Engineer: The target is ribosomal RNA large subunit methyltransferase H from Sulfobacillus.

Target sequence: MRIRLLTVGKPRDPRLVTLTEEYLSRLPGWQWQWDWIKDEAHGDDAVERTLRDEKERLTSRIKPDDYLVLLDVEGQAVTSPQLAERLAKWLQAGRRVTFLVGGSYGVHSDLQRRADWRWSLSQLTFPHALVPLLVSEQIYRAWTIMKGHPYHKA

Starting minibinder sequence: GRRRRYKIRLEDAKIDEEKKILTLRLEVEVDDETRTETFEILAPDARMLHEAPEVFVDVIEEYERENR

Folding the sequences together gives this model.
Amino acid sequence: MRIRLLTVGKPRDPRLVTLTEEYLSRLPGWQWQWDWIKDEAHGDDAVERTLRDEKERLTSRIKPDDYLVLLDVEGQAVTSPQLAERLAKWLQAGRRVTFLVGGSYGVHSDLQRRADWRWSLSQLTFPHALVPLLVSEQIYRAWTIMKGHPYHKA
Amino acid sequence: GRRRRYKIRLEDAKIDEEKKILTLRLEVEVDDETRTETFEILAPDARMLHEAPEVFVDVIEEYERENR
């Protein structure tokens, strides 16, 4: 299984980086990477320019055969068992799964339309710096559910 | 996008040693409405269970200060 975090910016607190990477490293046999683009927001009066510039830089890092999961507060909420079902399907498909975390203003609409799935962690907006850690914890939790549930071969 | 003014305050953090779960209780204010939310963090071992709470507390408190 290949997974990637693709983020606008990276947390400045090294403990957030370390914890995020520790969750991902606890997925046996899975390959993971964390890529980011520099956070160069242009301020509140230039939101569209910021989103377009971010889109161009993010798109250059996304391959056509990537499965793209966009983190979006307006996306689909799922339970941990439902996320585990998605993980099982991704494992079977063999594509790289990229979890995209946008900047303070979200992502350009072109990326929203390109996303294969828009995922809402919560109706709440967490501090942006926590989002990679929360994503990695949710992936780990879903993996434990997928591993820990006995299959019923009825 | 929607207008989003979110304020988060950490009210409590509790560890369940047996389940290796950290539970954060948060007060959340969105557009002048306040509600309490809980958020569970699963730790893979005892070390992470005991290290993660301080990080969540520090980051949430810094966020709260920056958005006062």

Analyst: Every structure and effect described here is computed by a structure prediction model rather than measured.

Engineer: What does the binder substitution I21W do in the first trial?

Analyst: Predicted binding is weaker, so the starting design remains the running best. Ile21, on the binder's second strand, has no steady target contact, while tryptophan reaches the target's Arg141. That added contact doesn't explain the loss.

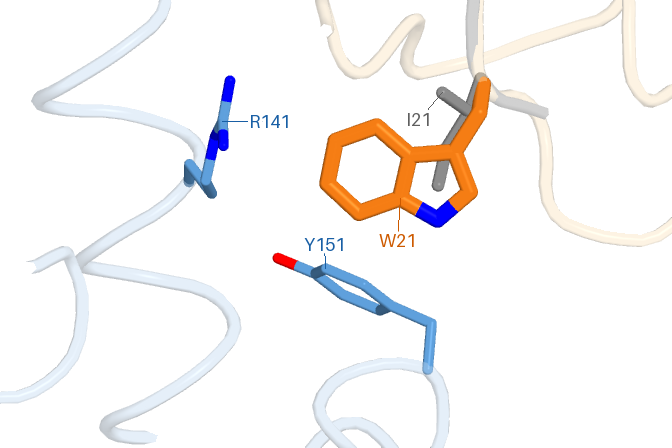
I21W near target Arg141 and Tyr151, with the old side chain gray, the new one orange and target residues blue. The close-ups each come from a single predicted structure, whose polar contacts are dashed; the text follows the consensus of the predictions, so the two can differ.

Engineer: What about R2A, E37A and E40M together?

Analyst: That design is much less likely to bind, by the model. On the binder's third strand, Met40 keeps the backbone hydrogen bond to target Arg141 but loses glutamate's salt bridge. Binder Ala37 settles against target Leu124, and Ala2, in a binder loop, only grazes the target. The lost charge pair may matter, but no substitution is isolated.

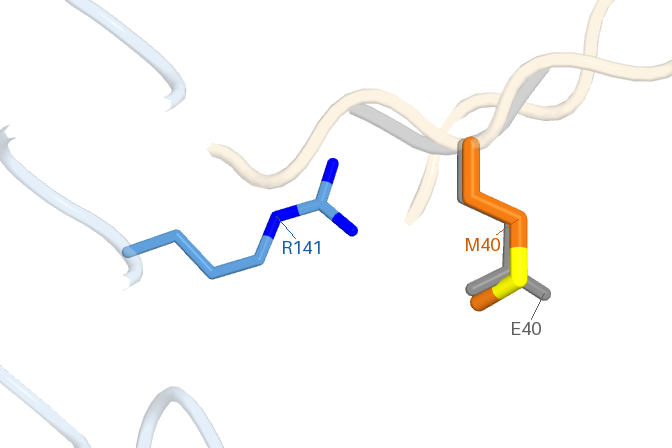
E40M beside target Arg141.

Engineer: And T38I, P44A and E51R?

Analyst: Predicted binding is stronger, and this becomes the running best. Binder Ala44, in a loop, gains a backbone hydrogen bond to target Arg26. On the binder's helix, Arg51 takes over from Arg47 in a salt bridge with target Glu22, where Glu51 had no steady contact. Binder position 38 stays off the interface. The charge reversal and a more flexible loop may both help.

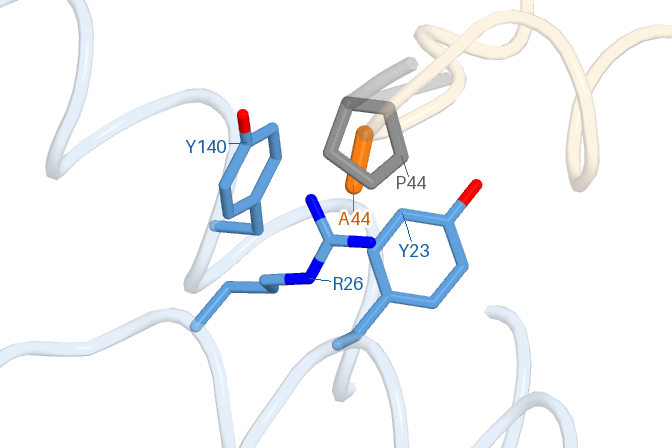
P44A among target Tyr23, Arg26 and Tyr140.

Engineer: Building on that, how do D58T and I60W fare?

Analyst: Predicted binding is far weaker, and the model cannot place the binder reliably. In the running best's helix, Asp58 forms a salt bridge with target Arg15, and Ile60 brushes target Leu130. Threonine removes the charge and tryptophan adds considerable bulk, so either could be responsible.

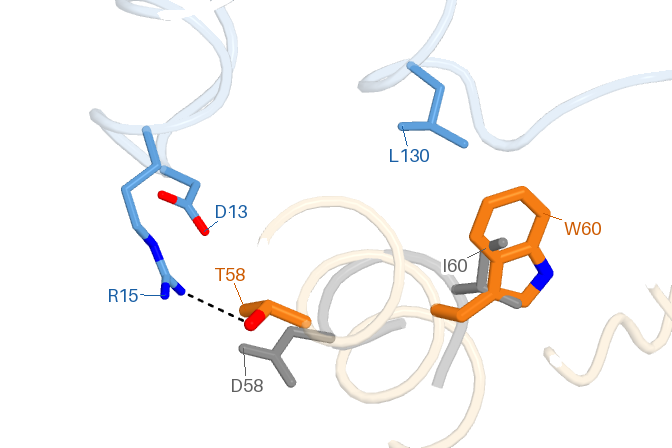
D58T and I60W with target Asp13, Arg15 and Leu130.

Engineer: What happens with E40H alone?

Analyst: By the model, the binder is far less likely to bind, and its placement is uncertain. Binder Glu40 hydrogen-bonds to target Arg141 through the backbone, which histidine could also do in principle. I infer that the side chain matters too, perhaps because an acid suits the neighbouring arginine.

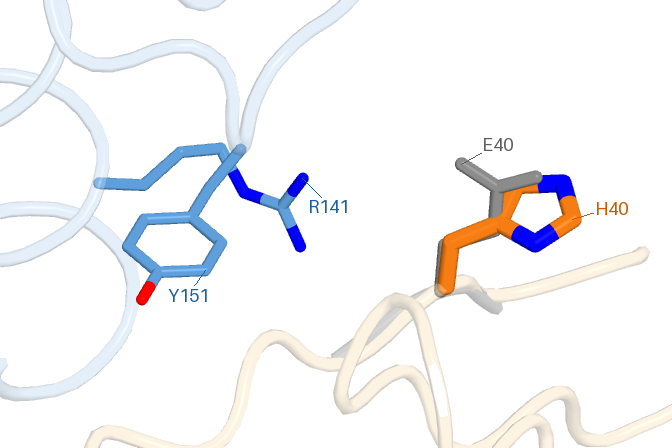
E40H near target Arg141 and Tyr151.

Engineer: How about I8L, I21A and E66Q?

Analyst: They make predicted binding much weaker. On the binder's first strand, Ile8 rests against target Pro127, whereas leucine only skims it. Binder Ala21 loses isoleucine's contact with target Tyr151, and Gln66 loses a faint one with target Arg12. The hydrogen bond from binder Ala44 to target Arg26 also disappears, so several small losses may add up.

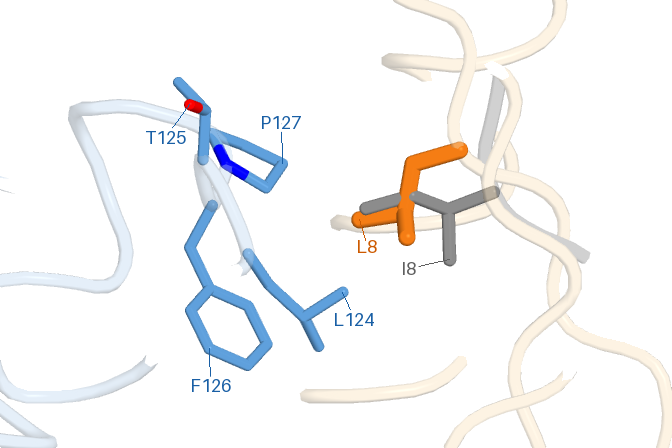
I8L beside target Leu124, Thr125, Phe126 and Pro127.

Engineer: What comes of E40D, L42Y and R51Y?

Analyst: The model makes this variant much less likely to bind. Binder positions 40 and 42 keep their backbone hydrogen bonds, but Tyr42 lacks leucine's packing against target Tyr140. Binder Tyr51 gives up the salt bridge to target Glu22, which returns to binder Arg47. Preserving the strand's backbone bonds appears insufficient.

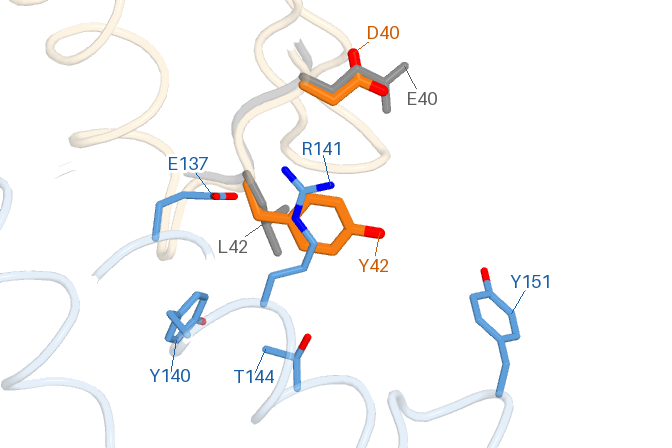
L42Y and E40D with target Glu137, Tyr140 and Arg141.

Engineer: And I41T, F56Y and Y63F?

Analyst: Predicted binding is far weaker, with no dependable arrangement of the complex. Beforehand, binder Ile41 lies against target Glu137, binder Phe56 against target Leu130, Leu133 and Leu134, and binder Tyr63 against target Pro127. New hydroxyls at 41 and 56 could be costly to bury, though this trial cannot separate the three changes.

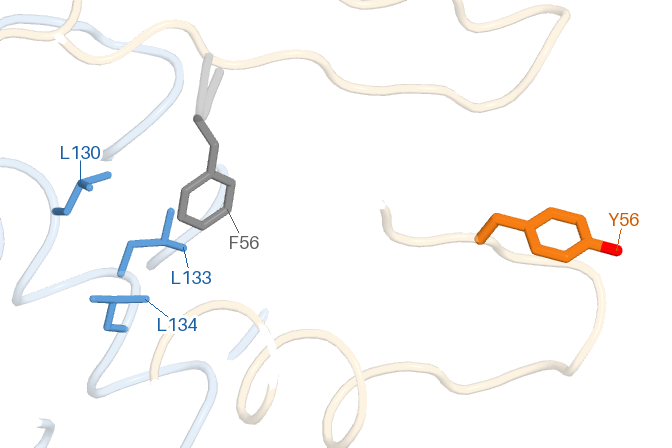
F56Y laid onto the earlier design's pose, with target Leu130, Leu133 and Leu134.

Engineer: What do F39M, V55I and D58E do?

Analyst: They leave the design far less likely to bind, by the model, and its pose unresolved. In the running best, Phe39 meets target Phe126, Val55 fits against target Arg15, Leu16 and Leu19, and Asp58 pairs with that arginine. Hydrophobicity and charge are preserved, which suggests that shape or length matters at one or more of these sites.

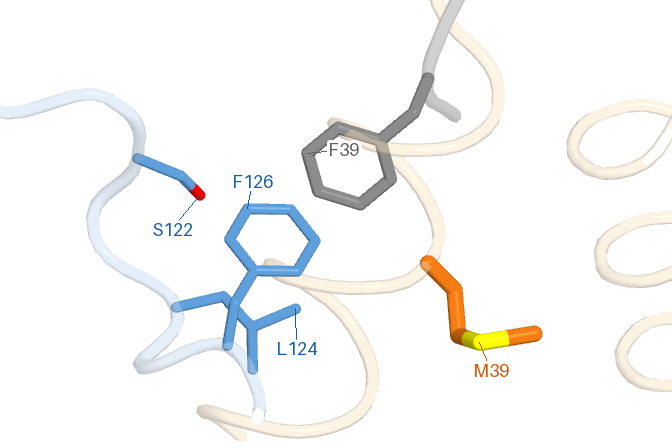
F39M laid onto the earlier design's pose, near target Ser122, Leu124 and Phe126.

Engineer: What about L42H by itself?

Analyst: Much weaker predicted binding follows, without a trustworthy pose. Binder Leu42 makes backbone hydrogen bonds to target Tyr23 and Glu137 while nestling against target Tyr140 and Arg141. A polar ring probably fits there less well than leucine, consistent with the earlier tyrosine variant.

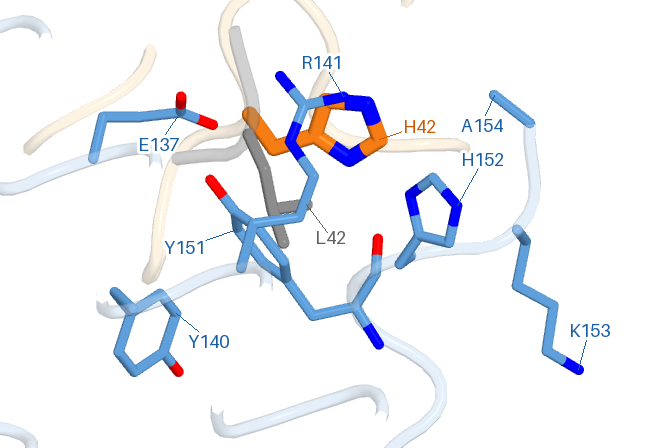
L42H near target Glu137, Tyr140 and Arg141.

Engineer: And I60L?

Analyst: This design is more likely to bind, by the model, and becomes the running best. Where binder Ile60 only brushed target Leu130, leucine sits against both Pro127 and Leu130. Binder Ile8 also gains contact with target Phe126. Moving the side chain's branch outward seems to suit this hydrophobic patch.

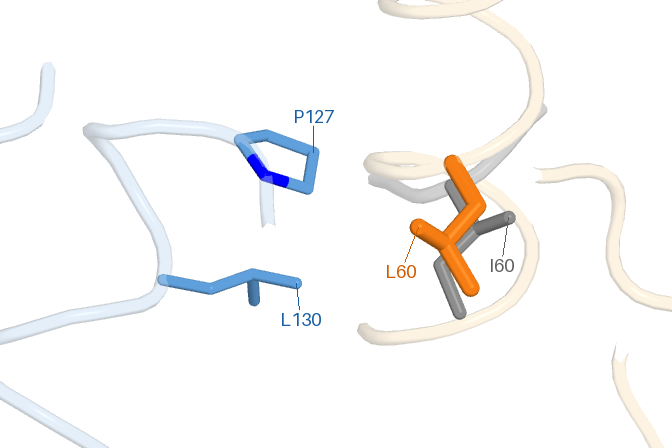
I60L beside target Pro127 and Leu130.

Engineer: From there, how do I21W and I41T fare?

Analyst: Predicted binding is far weaker, and the model finds no convincing placement. Binder Ile21 had only a glancing contact with target Tyr151, while binder Ile41 leaned on target Glu137. Both substitutions have appeared in losing designs, and either could contribute here.

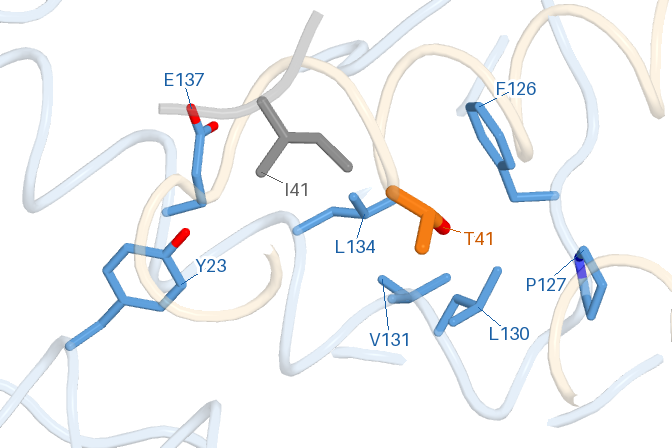
I41T laid onto the earlier design's pose, with target residues including Tyr23, Leu134 and Glu137.

Engineer: What happens with L60F and Y63F?

Analyst: The pair gives stronger predicted binding and is carried into the running best. Binder Phe60 adds target Phe126 to its contacts with Pro127 and Leu130. Binder Phe63 stays against that proline, now joined by binder Val59, although binder Ile8 and Val28 lose contacts with target Phe126 and Leu124, respectively. Nonpolar rings plausibly suit this patch, but neither substitution can take sole credit.

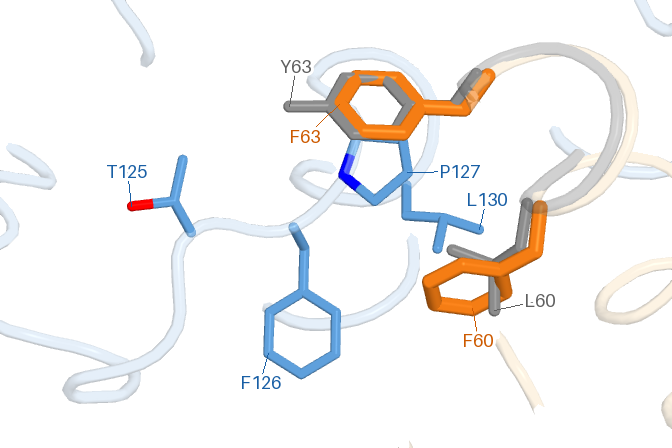
L60F and Y63F with target Thr125, Phe126, Pro127 and Leu130.

Engineer: How about I15A and I21W on that design?

Analyst: It becomes less likely to bind, by the model. Binder Trp21 reaches target Lys153, while binder Val59 loses target Pro127 and binder Ile8 regains target Phe126. Position 15, on the binder's first strand, has no steady target contact either way, so any effect there is probably indirect.

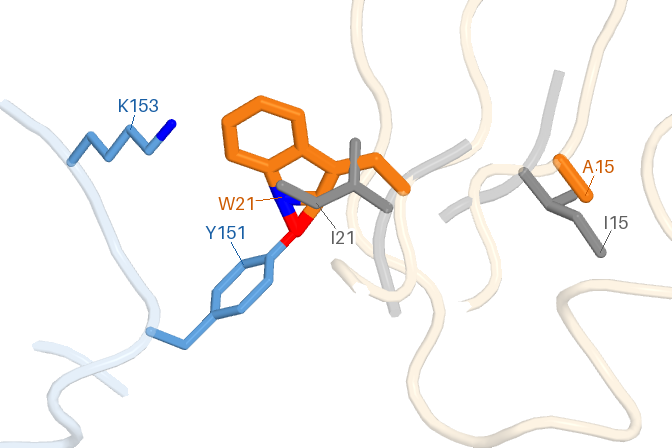
I21W and I15A with target Tyr151 and Lys153.

Engineer: And I15A and I21W together with A43L?

Analyst: Predicted binding is much weaker than for the running best. Binder Trp21 lies against target Arg141, His152 and Lys153. In the binder's loop, Ala43 lightly touches target Tyr23 and Tyr140, while leucine grazes only Tyr23. A43L is the sole difference from the previous trial, so the larger loss suggests this loop accommodates bulk poorly.

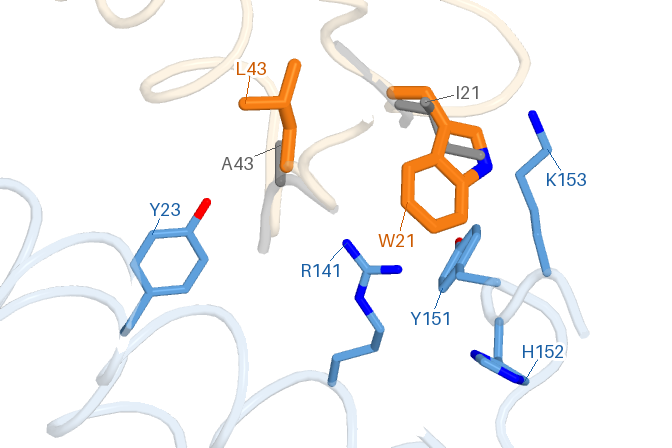
I21W and A43L with target Tyr23, Arg141, His152 and Lys153.

Engineer: What do E40Q, M48N and R51E do?

Analyst: By the model, that variant is far less likely to bind. Met48, on the binder's helix, covers target Leu19 and Tyr23, whereas the shorter, polar asparagine makes only faint contacts. Binder Glu51 loses the salt bridge to target Glu22, while Gln40 retains the backbone bond to target Arg141. Lost packing and charge pairing are both plausible causes.

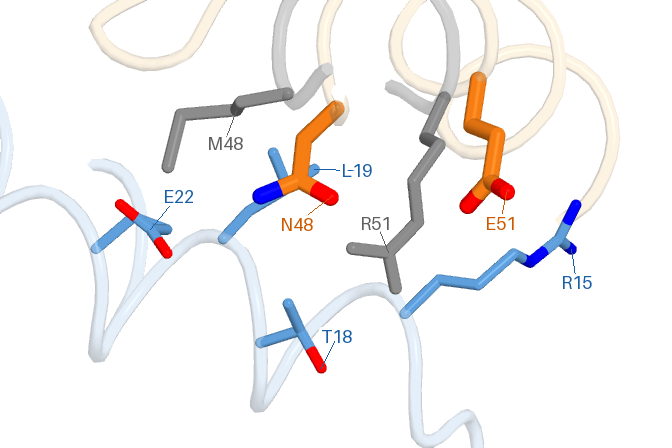
M48N and R51E, with the old binder laid onto the new pose, near target Arg15, Thr18, Leu19 and Glu22.

Engineer: What about I41T alone?

Analyst: Predicted binding is far weaker, and the binder has no reliable position. This substitution is therefore damaging by itself. Binder Ile41 rests against target Glu137, between two strand residues that make backbone hydrogen bonds to the target. Smaller, polar threonine may undermine the packing that supports them.

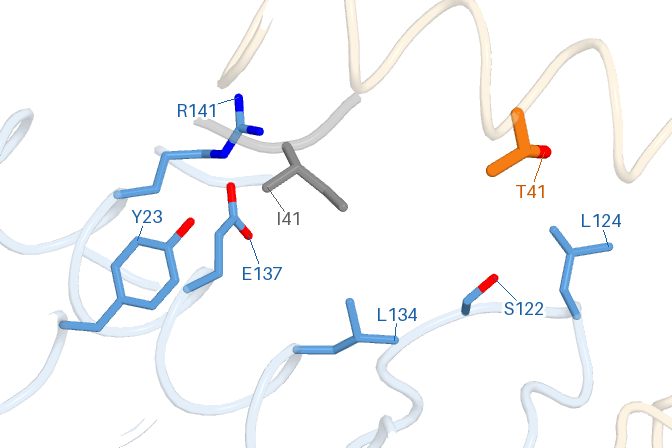
I41T laid onto the earlier design's pose, near target Tyr23, Leu134, Glu137 and Arg141.

Engineer: And K14P with I21W?

Analyst: The result is much less likely to bind, by the model, which cannot settle on a placement. Neither binder Lys14 nor Ile21 steadily contacts the target in the running best, so contacts offer no explanation. Proline lacks a backbone amide hydrogen and might disrupt the first strand, but its effect isn't isolated.

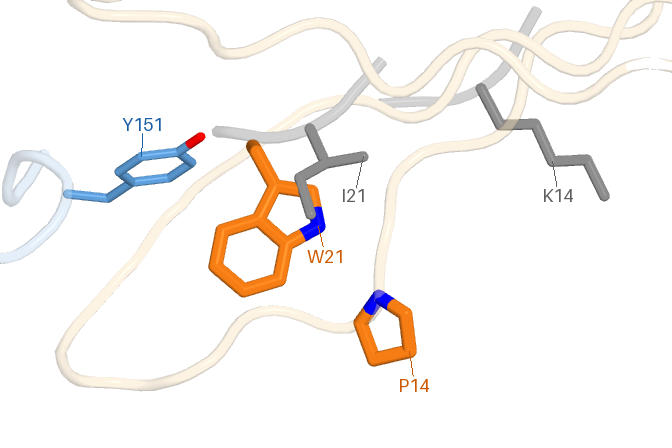
I21W and K14P with target Tyr151.

Engineer: Which design is best overall?

Analyst: The one carrying T38I, P44A, E51R, I60F (by way of leucine) and Y63F. Its predicted binding is much stronger than the starting design's, and its interface is confidently modelled.

Final sequence: GRRRRYKIRLEDAKIDEEKKILTLRLEVEVDDETRTEIFEILAADARMLHRAPEVFVDVFEEFERENR

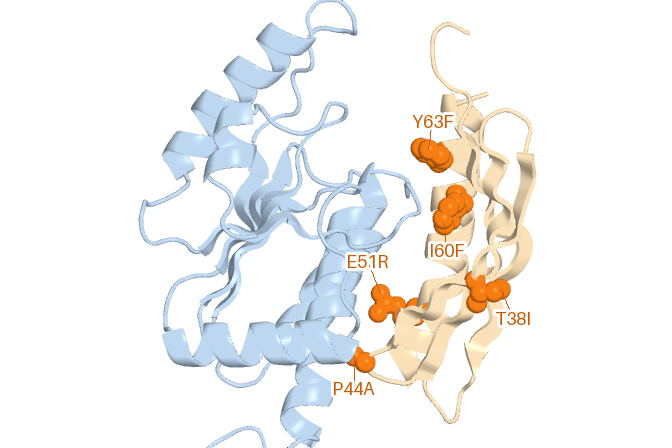
The whole final complex, with the target pale blue, the binder pale orange and side chains that differ from the start as orange spheres.

Engineer: What does this target want from a binder?

Analyst: The predictions favor a binder strand whose positions 40 and 42 make backbone hydrogen bonds to target Arg141, Tyr23 and Glu137. They favor glutamate at 40, aliphatic Ile41 and Leu42, and then small loop residues.

They also favor nonpolar coverage. Binder Phe39, Phe56, Val59, Phe60 and Phe63 cover the target patch around Phe126, Pro127, Leu130 and Leu134, while binder Met48 and Val55 meet the target helix around Leu19. Complementary charges complete the interface, with binder Asp45, Arg51 and Asp58 facing target Arg26, Glu22 and Arg15, respectively.

In the binder, the predictions argue against histidine at 40 or 42, threonine at 41, tryptophan at 21 and probably bulk at 43. Removing salt bridges or adding polarity to the helix's hydrophobic face also looks unfavorable, though that evidence comes from combined substitutions.